# Design review: a nanobody against a Bacillales PRD domain-containing protein

The target is a PRD domain-containing protein from Bacillales.

Target sequence, possibly a single domain: MDETLQERLEILEASHQISPEIRAHVTRFVEGFERTHAVVLGEANAGAFVTHFAIACARLQQGKPVEECPESIAELARRYPELREQASRMFDGIAENATEAEVGFLTMYLCLLLGKES

Starting nanobody, numbered sequentially: QLQLVESGGGLVQAGGSMRLSCAASGSISSYAMGWHRQAPGKQRELVAAILGDGTIYDDSVKGRFTISRDNTKNTVYLQMNSLKVEDTAVYYCARLFSVSDPFSYWGQGTQVTVSS

Co-folded model of the target and the binder:
Amino acid sequence: MDETLQERLEILEASHQISPEIRAHVTRFVEGFERTHAVVLGEANAGAFVTHFAIACARLQQGKPVEECPESIAELARRYPELREQASRMFDGIAENATEAEVGFLTMYLCLLLGKES
Amino acid sequence: QLQLVESGGGLVQAGGSMRLSCAASGSISSYAMGWHRQAPGKQRELVAAILGDGTIYDDSVKGRFTISRDNTKNTVYLQMNSLKVEDTAVYYCARLFSVSDPFSYWGQGTQVTVSS
């Protein structure tokens, strides 16, 4: 994970938008993703993703999940059921009771991160 | 406050082409950007999104539409080819996912009307 992306997560923690636990959880996912795909994630390709993921974890821990998403996002999640399933597991160990909307938005991000092969 | 302004819409015959532009008042380089559309009586739907080099498209536009961006101009584009009457809608540019709301930054929209 490049230094600029680390700084993004540090700012979110320092401004109390995420906990240190959430920062560590997101960091572990990014590092695992980088190893699996033999890539380095940085601000330009993953800044919006890590911010969304971290804030979604915080929303779920506060009991304030996003309840609805556009139908096109829901359709995307149905189109890529393996990515939807991966997205649902990304909250394991940090939050529970993710809505289909929260999973759908993460699925969109996974499609974007991997979509240069489509 | 980020502001997004769409332009380039108008009337076009079926089979024609049109290019939409979205000018942002601030940096877009580290954000996912998207084009959405809303046809009369329908909900707003994602048409295309871009993050880094990755793109996604709704199946109904894949192969006909191309999303791109110029980070030096803070501008996102939607090239629309082989337009169909069912592409008629108001097209909205969005910066996807802010810290407070996944769709908190939307443009005012530009009308695209495809006539047969």
């Amino acid at each position: 994970m490049d230094e600029t992306l680390q700084e993004r997560l540090e700012i979110l923690e320092a401004s109390h938008q995420i906990s240190p636990e959430i920062r560590a959880h997101v960091t572990r996912f990014v590092e695992g993703f980088e190893r699996t795909h033999a890539v380095v994630l940085g601000e330009a390709n993953a800044g919006a993703f890590v911010t969304h993921f971290a804030i979604a974890c915080a929303r779920l821990q506060q009991g304030k999940p996003v309840e609805e998403c556009p139908e096109s996002i829901a359709e995307l999640a149905r189109r890529y059921p393996e990515l939807r399933e991966q997205a649902s597991r990304m909250f394991d160990g940090i939050a529970e009771n993710a809505t289909e909307a929260e999973v759908g938005f993460l699925t969109m991000y996974l499609c974007l991160l991997l979509g240069k092969e489509s | 406050q980020l502001q997004l302004v769409e332009s380039g819409g108008g009337l076009v015959q079926a089979g024609g082409s049109m290019r939409l532009s979205c000018a942002a008042s601030g940096s877009i380089s580290s954000y996912a950007m998207g084009w959405h559309r809303q046809a009369p009586g329908k909900q707003r739907e994602l048409v295309a999104a871009i993050l880094g080099d990755g793109t996604i498209y709704d199946d109904s536009v894949k192969g006909r539409f191309t999303i791109s961006r110029d980070n030096t101009k803070n501008t996102v584009y939607l090239q629309m080819n082989s337009l169909k009457v069912e592409d008629t809608a108001v097209y909205y540019c969005a910066r996807l996912f802010s810290v407070s709301d996944p769709f908190s930054y939307w443009g005012q929209g530009t009308q695209v009307t495809v006539s047969s």

Every structure and outcome here comes from computation, and none has been measured in an assay.

## Step 1: G52L

For the G52L variant, the interface is predicted to bind worse. Binder G52, in CDR2, only grazes target A44 and N45, and with leucine there the nanobody has no reliable pose. The loop may lack room for a side chain, or need a backbone shape that glycine allows. The starting design remains the current lead.

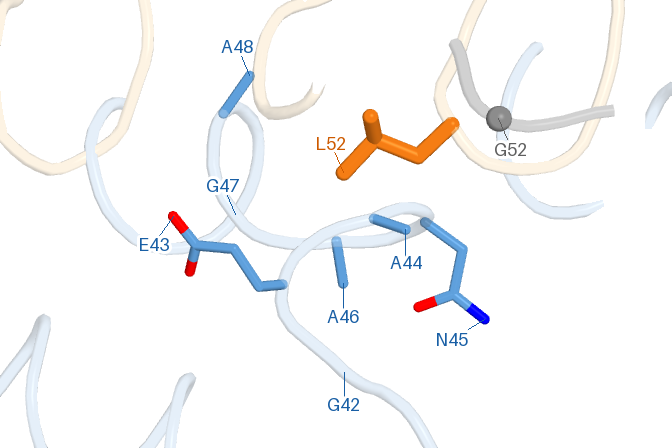
G52L laid onto the earlier pose near target A44 and N45, with the old residue gray, the new one orange and target residues blue. Here and below, any dashes link polar atoms that lie close in one sampled model; the discussion ignores those that don't recur across predictions.

## Step 2: A32L

One would expect the A32L variant to bind more tightly than the current lead. In CDR1, binder A32 rests against target Y109, while leucine also reaches M108, plausibly filling hydrophobic space that a methyl group leaves open. CDR2 gains contacts too: L51 meets target A48, I56 meets target L76, and D53 forms a backbone hydrogen bond with target S118. A32L is carried forward.

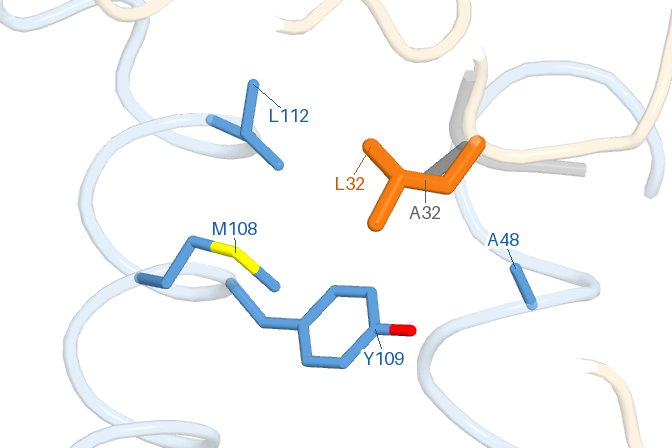
A32L beside target A48, M108, Y109 and L112.

## Step 3: D53T

As I read the prediction, D53T is a large loss for binding. Binder D53 has a backbone hydrogen bond with target S118, whereas the threonine variant cannot be placed with confidence. That bond alone does not explain the loss; a β-branched residue may distort the CDR2 turn. D53 stays.

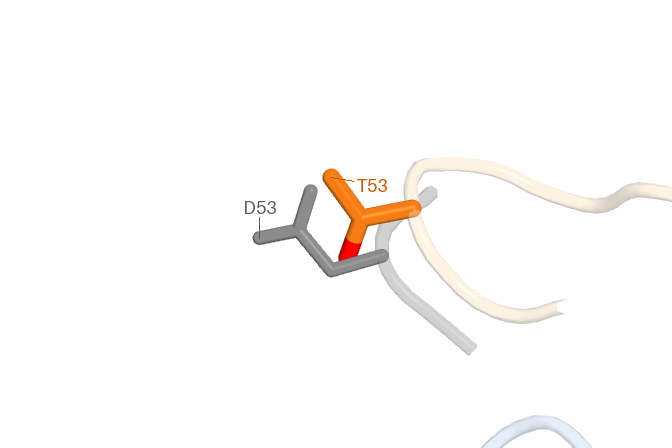
D53T, with no target residue near enough to be drawn.

## Step 4: I56F

With I56F, predicted affinity falls sharply. Binder I56, in CDR2, sits against a hydrophobic patch formed by target L76, M108, C111 and L112. Phenylalanine is also nonpolar but yields no dependable pose, which suggests that its rigid ring fits the patch poorly. The current lead keeps isoleucine.

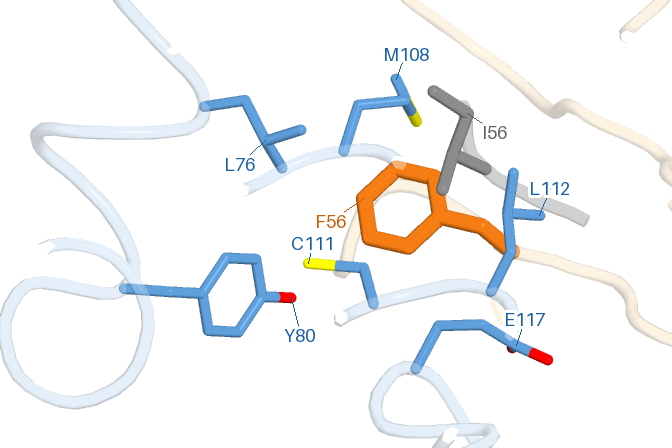
I56F among target L76, M108, C111 and L112.

## Step 5: L51A

For the L51A variant, the modelled interface binds far worse. Binder L51, in CDR2, spans target N45, A48, Y109 and L112. Alanine is probably too short to bridge them, and the variant's position on the target becomes uncertain. The mutation is dropped.

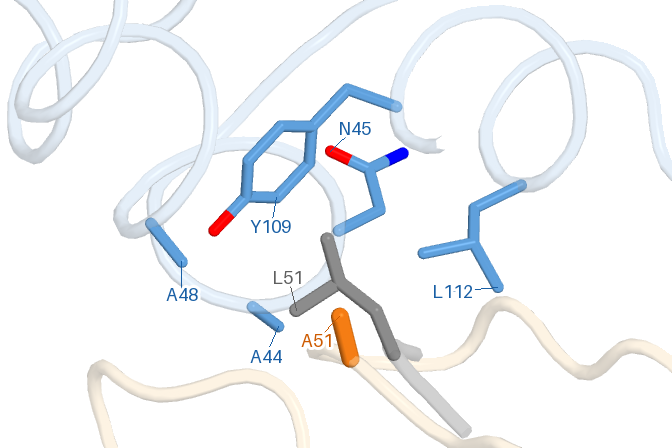
L51A near target N45, A48, Y109 and L112.

## Step 6: S30V

One would expect S30V to bind much more weakly than the current lead. Binder S30, in CDR1, lies against target E43, and in the starting design it hydrogen-bonds to target R8 and E43. Valine gives no trustworthy pose, perhaps because a branched, nonpolar group suits this charged spot less than a small hydroxyl does. Serine is retained.

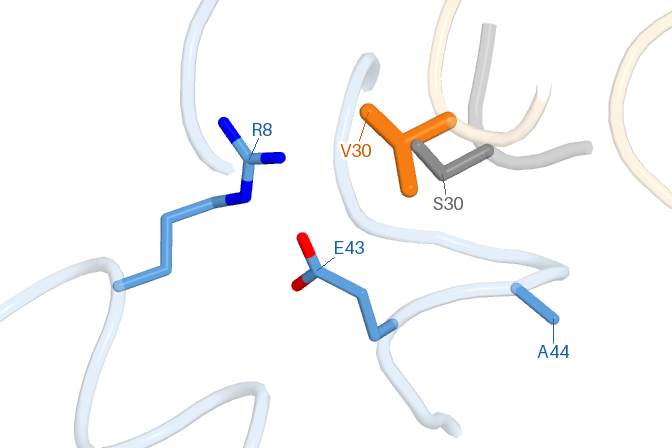
S30V next to target R8, E43 and A44.

## Step 7: T55R

The way I see it, T55R is a major predicted loss for binding. Binder T55, in CDR2, hydrogen-bonds to the backbone of target E117 and makes both backbone and side-chain hydrogen bonds with target S118. Arginine is likely too long to reproduce that close arrangement, and no convincing complex emerges. T55 stays.

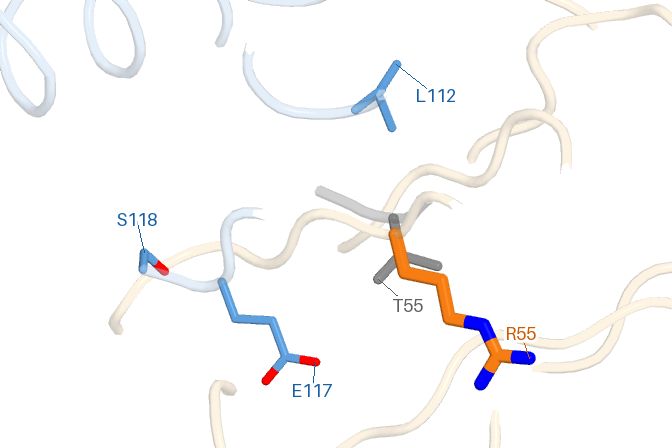
T55R alongside target L112, E117 and S118.

## Step 8: G54P

With G54P, affinity is expected to drop steeply. Binder G54 only brushes target L112 and S118, so its contacts say little about why the proline variant lacks a reliable pose. Proline restricts the backbone and removes its amide hydrogen, either of which could upset the CDR2 turn. The current lead is unchanged.

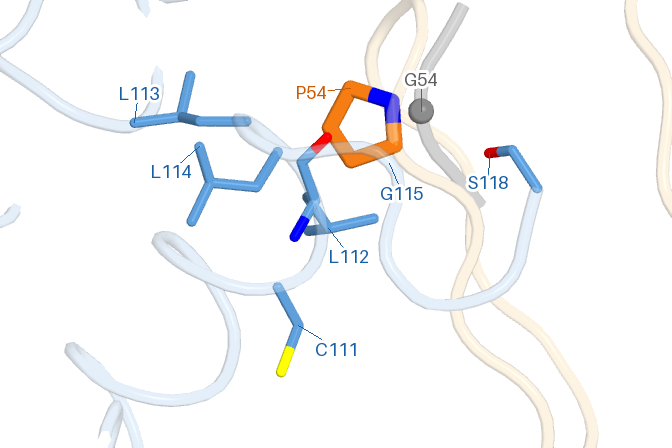
G54P laid onto the earlier pose near target C111, L112 and S118.

## Step 9: V99Y

For the V99Y variant, the interface is predicted to bind better. In CDR3, binder V99 touches target T51, whereas tyrosine lies against target I73 and F105. The longer aromatic side chain seems to reach hydrophobic surface that valine cannot. V99Y joins A32L in the current lead.

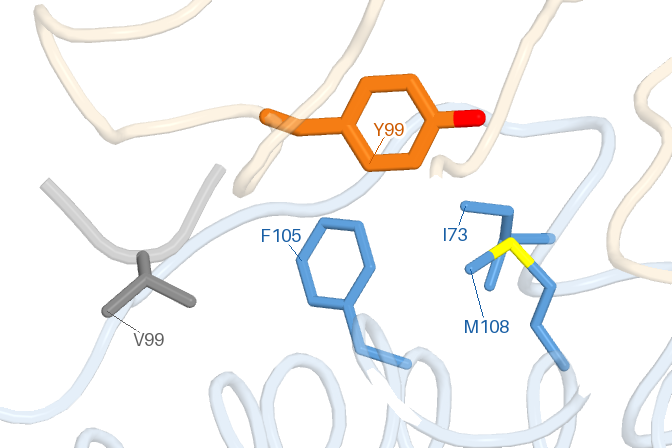
V99Y near target I73, F105 and M108, with the old binder laid onto the new pose.

## Step 10: G54F

One would expect G54F to bind far more weakly than the current lead. Binder G54 still skims target L112 and S118, and phenylalanine leaves the binding mode unresolved. Since proline also fares badly, the likeliest reading is that this turn depends on glycine's small size or backbone freedom. Glycine is kept.

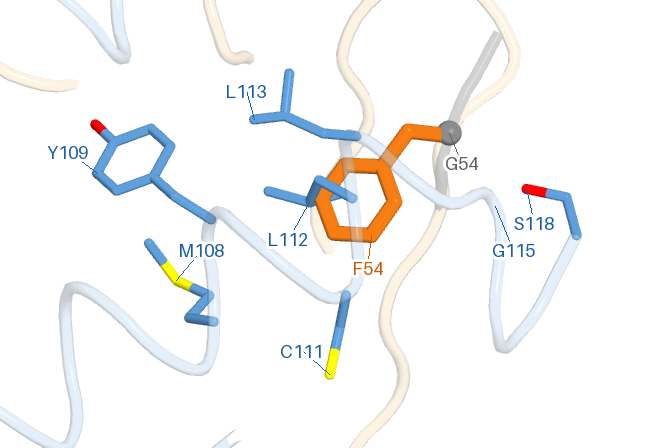
G54F laid onto the earlier pose beside target M108, C111, L112 and S118.

## Step 11: I56M

I read I56M as a large loss for computed binding. Binder I56 now contacts target L76, M108 and L112, while the methionine variant has no credible placement. A flexible nonpolar chain thus joins the aromatic ring as a poor substitute, suggesting that isoleucine's compact, branched shape matters. I56 stays.

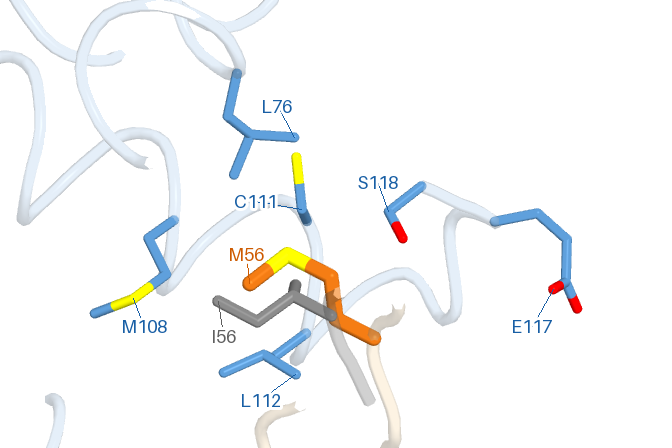
I56M among target L76, M108, C111 and L112.

## Step 12: L51A

With L51A, now tried alongside Y99, predicted affinity again decreases greatly. Binder L51 still lies across target N45, A48, Y109 and L112, and shortening it again leaves no dependable pose. The gain in CDR3 apparently cannot make up for this CDR2 packing. Leucine remains.

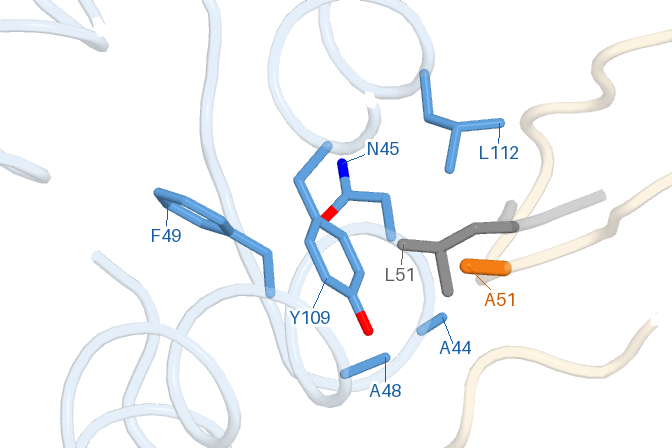
L51A with target N45, A48, F49, Y109 and L112.

## Step 13: G52R

For the G52R variant, the computed interface binds far worse. Binder G52 makes only glancing contact with target A44 and N45, and the arginine variant cannot be positioned reliably, even with the acidic target E43 nearby. Both a nonpolar and a charged replacement lose here, which points to space or backbone geometry as the constraint. G52 is kept.

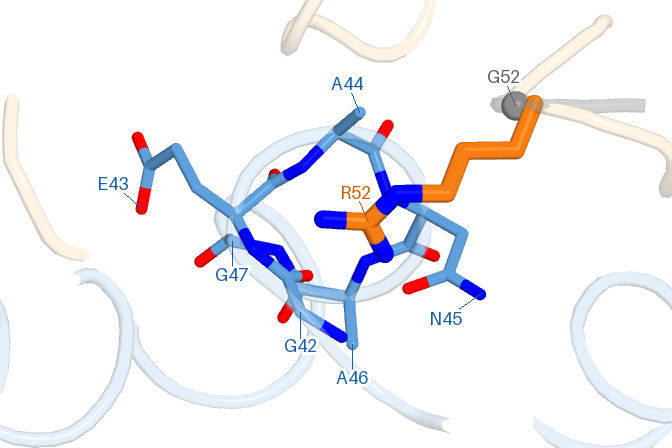
G52R laid onto the earlier pose near target E43, A44 and N45.

## Step 14: L96D

One would expect L96D to bind much more tightly than the current lead. Binder L96, in CDR3, touches target M108 in the starting design but by now has no consistent partner, and aspartate merely grazes target A48. The gains appear at binder S98, which forms a backbone hydrogen bond with target H52, settles against F105 and hydrogen-bonds to Y109.

The effect therefore looks indirect: replacing an underused hydrophobic residue with a short, charged one may let CDR3 sit differently. L96D is carried forward with A32L and V99Y.

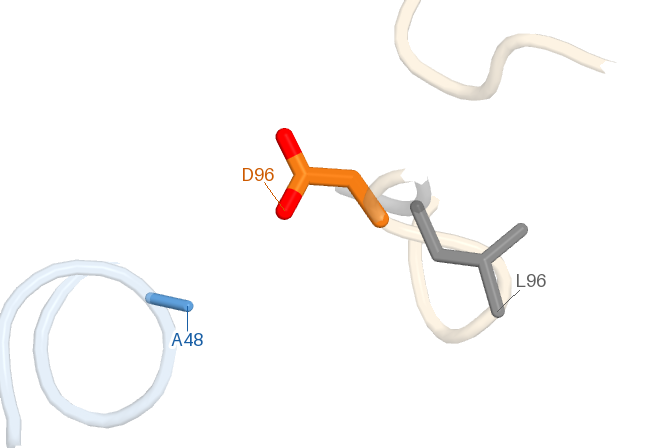
L96D beside target A48.

## Step 15: L32M

The way I see it, L32M is a predicted loss for binding. Binder L32 at this stage rests on target Y109, and methionine extends to target M108 and L112 as well. However, binder S98 loses its backbone hydrogen bond with target H52. The longer side chain may nudge CDR3 out of place, at a cost that outweighs the added packing. L32 stays.

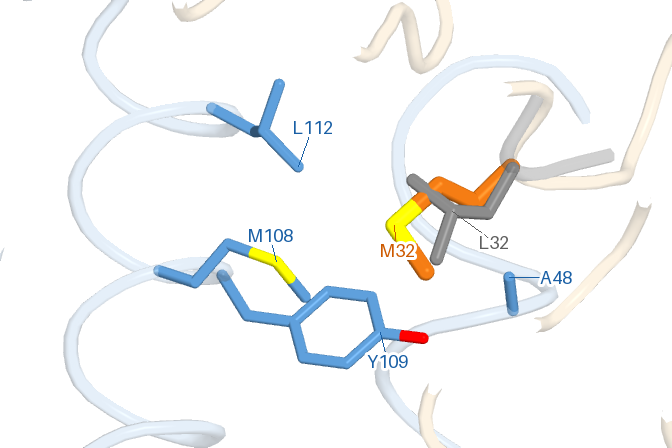
L32M near target A48, M108, Y109 and L112.

## Step 16: I56F

With I56F, now tried alongside D96 and Y99, affinity is again predicted to fall sharply. The ring keeps contact with target L76 but trades M108, C111 and L112 for S72 and S118. Binder D53 and T55 also lose their backbone hydrogen bonds with target S118, and T55 loses its bond to the backbone of target E117. A poor fit at position 56 appears to dislodge the neighboring stretch of CDR2. The mutation is dropped.

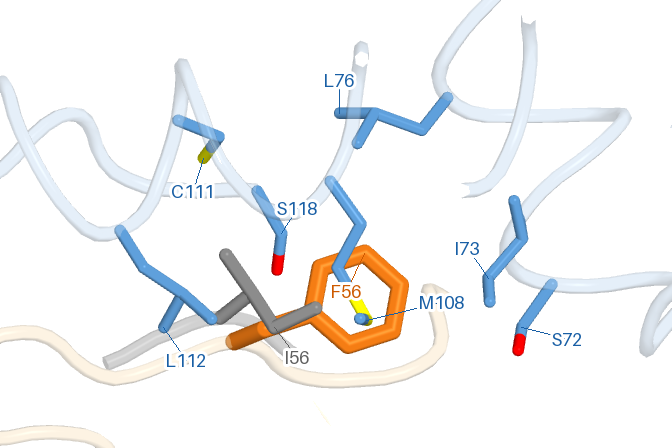
I56F among target S72, L76, M108, C111, L112 and S118.

## The final design and what this target wants

The best design combines A32L, V99Y and L96D. It is predicted to bind far better than the starting nanobody, and its interface is modelled with confidence.

Final sequence: QLQLVESGGGLVQAGGSMRLSCAASGSISSYLMGWHRQAPGKQRELVAAILGDGTIYDDSVKGRFTISRDNTKNTVYLQMNSLKVEDTAVYYCARDFSYSDPFSYWGQGTQVTVSS

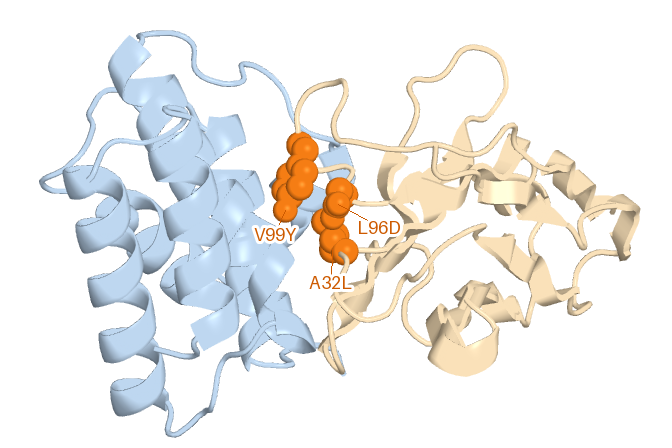
The whole final complex, with the target pale blue, the binder pale orange and side chains that differ from the start as orange spheres.

The predictions favor closely fitting aliphatic side chains against the target helix that carries M108, Y109, C111 and L112. On the binder, that means leucine at 32, leucine at 51 and isoleucine at 56. Shape appears to count as much as hydrophobicity: alanine and methionine both trail leucine at 32, while alanine at 51 and phenylalanine or methionine at 56 are very costly.

They also favor leaving the CDR2 turn intact, with glycines at 52 and 54, and with D53 and T55 hydrogen-bonded to the end of the target chain. At binder position 30, beside target E43, small polar serine is strongly preferred to valine.

In CDR3, the predictions favor aspartate at 96 and tyrosine at 99. Binder F97 rests on target M108, and binder S98 hydrogen-bonds to target H52 and Y109. Binder Y99 ends up against target A48, T51 and H52, with a hydrogen bond to the A48 backbone. These are different partners from those in step 9, so contacts in this loop deserve rechecking after each mutation.

The framework contributes as well, although no step tests it. Binder L46 lies against target P70 and I73, and binder D59 and K62 form salt bridges with target R79 and E117, respectively.

Overall, the predictions favor keeping the aliphatic core and its surrounding hydrogen bonds, and avoiding bulk or proline at the CDR2 glycines, threonine at 53, arginine at 55, and extra packing that costs an existing hydrogen bond.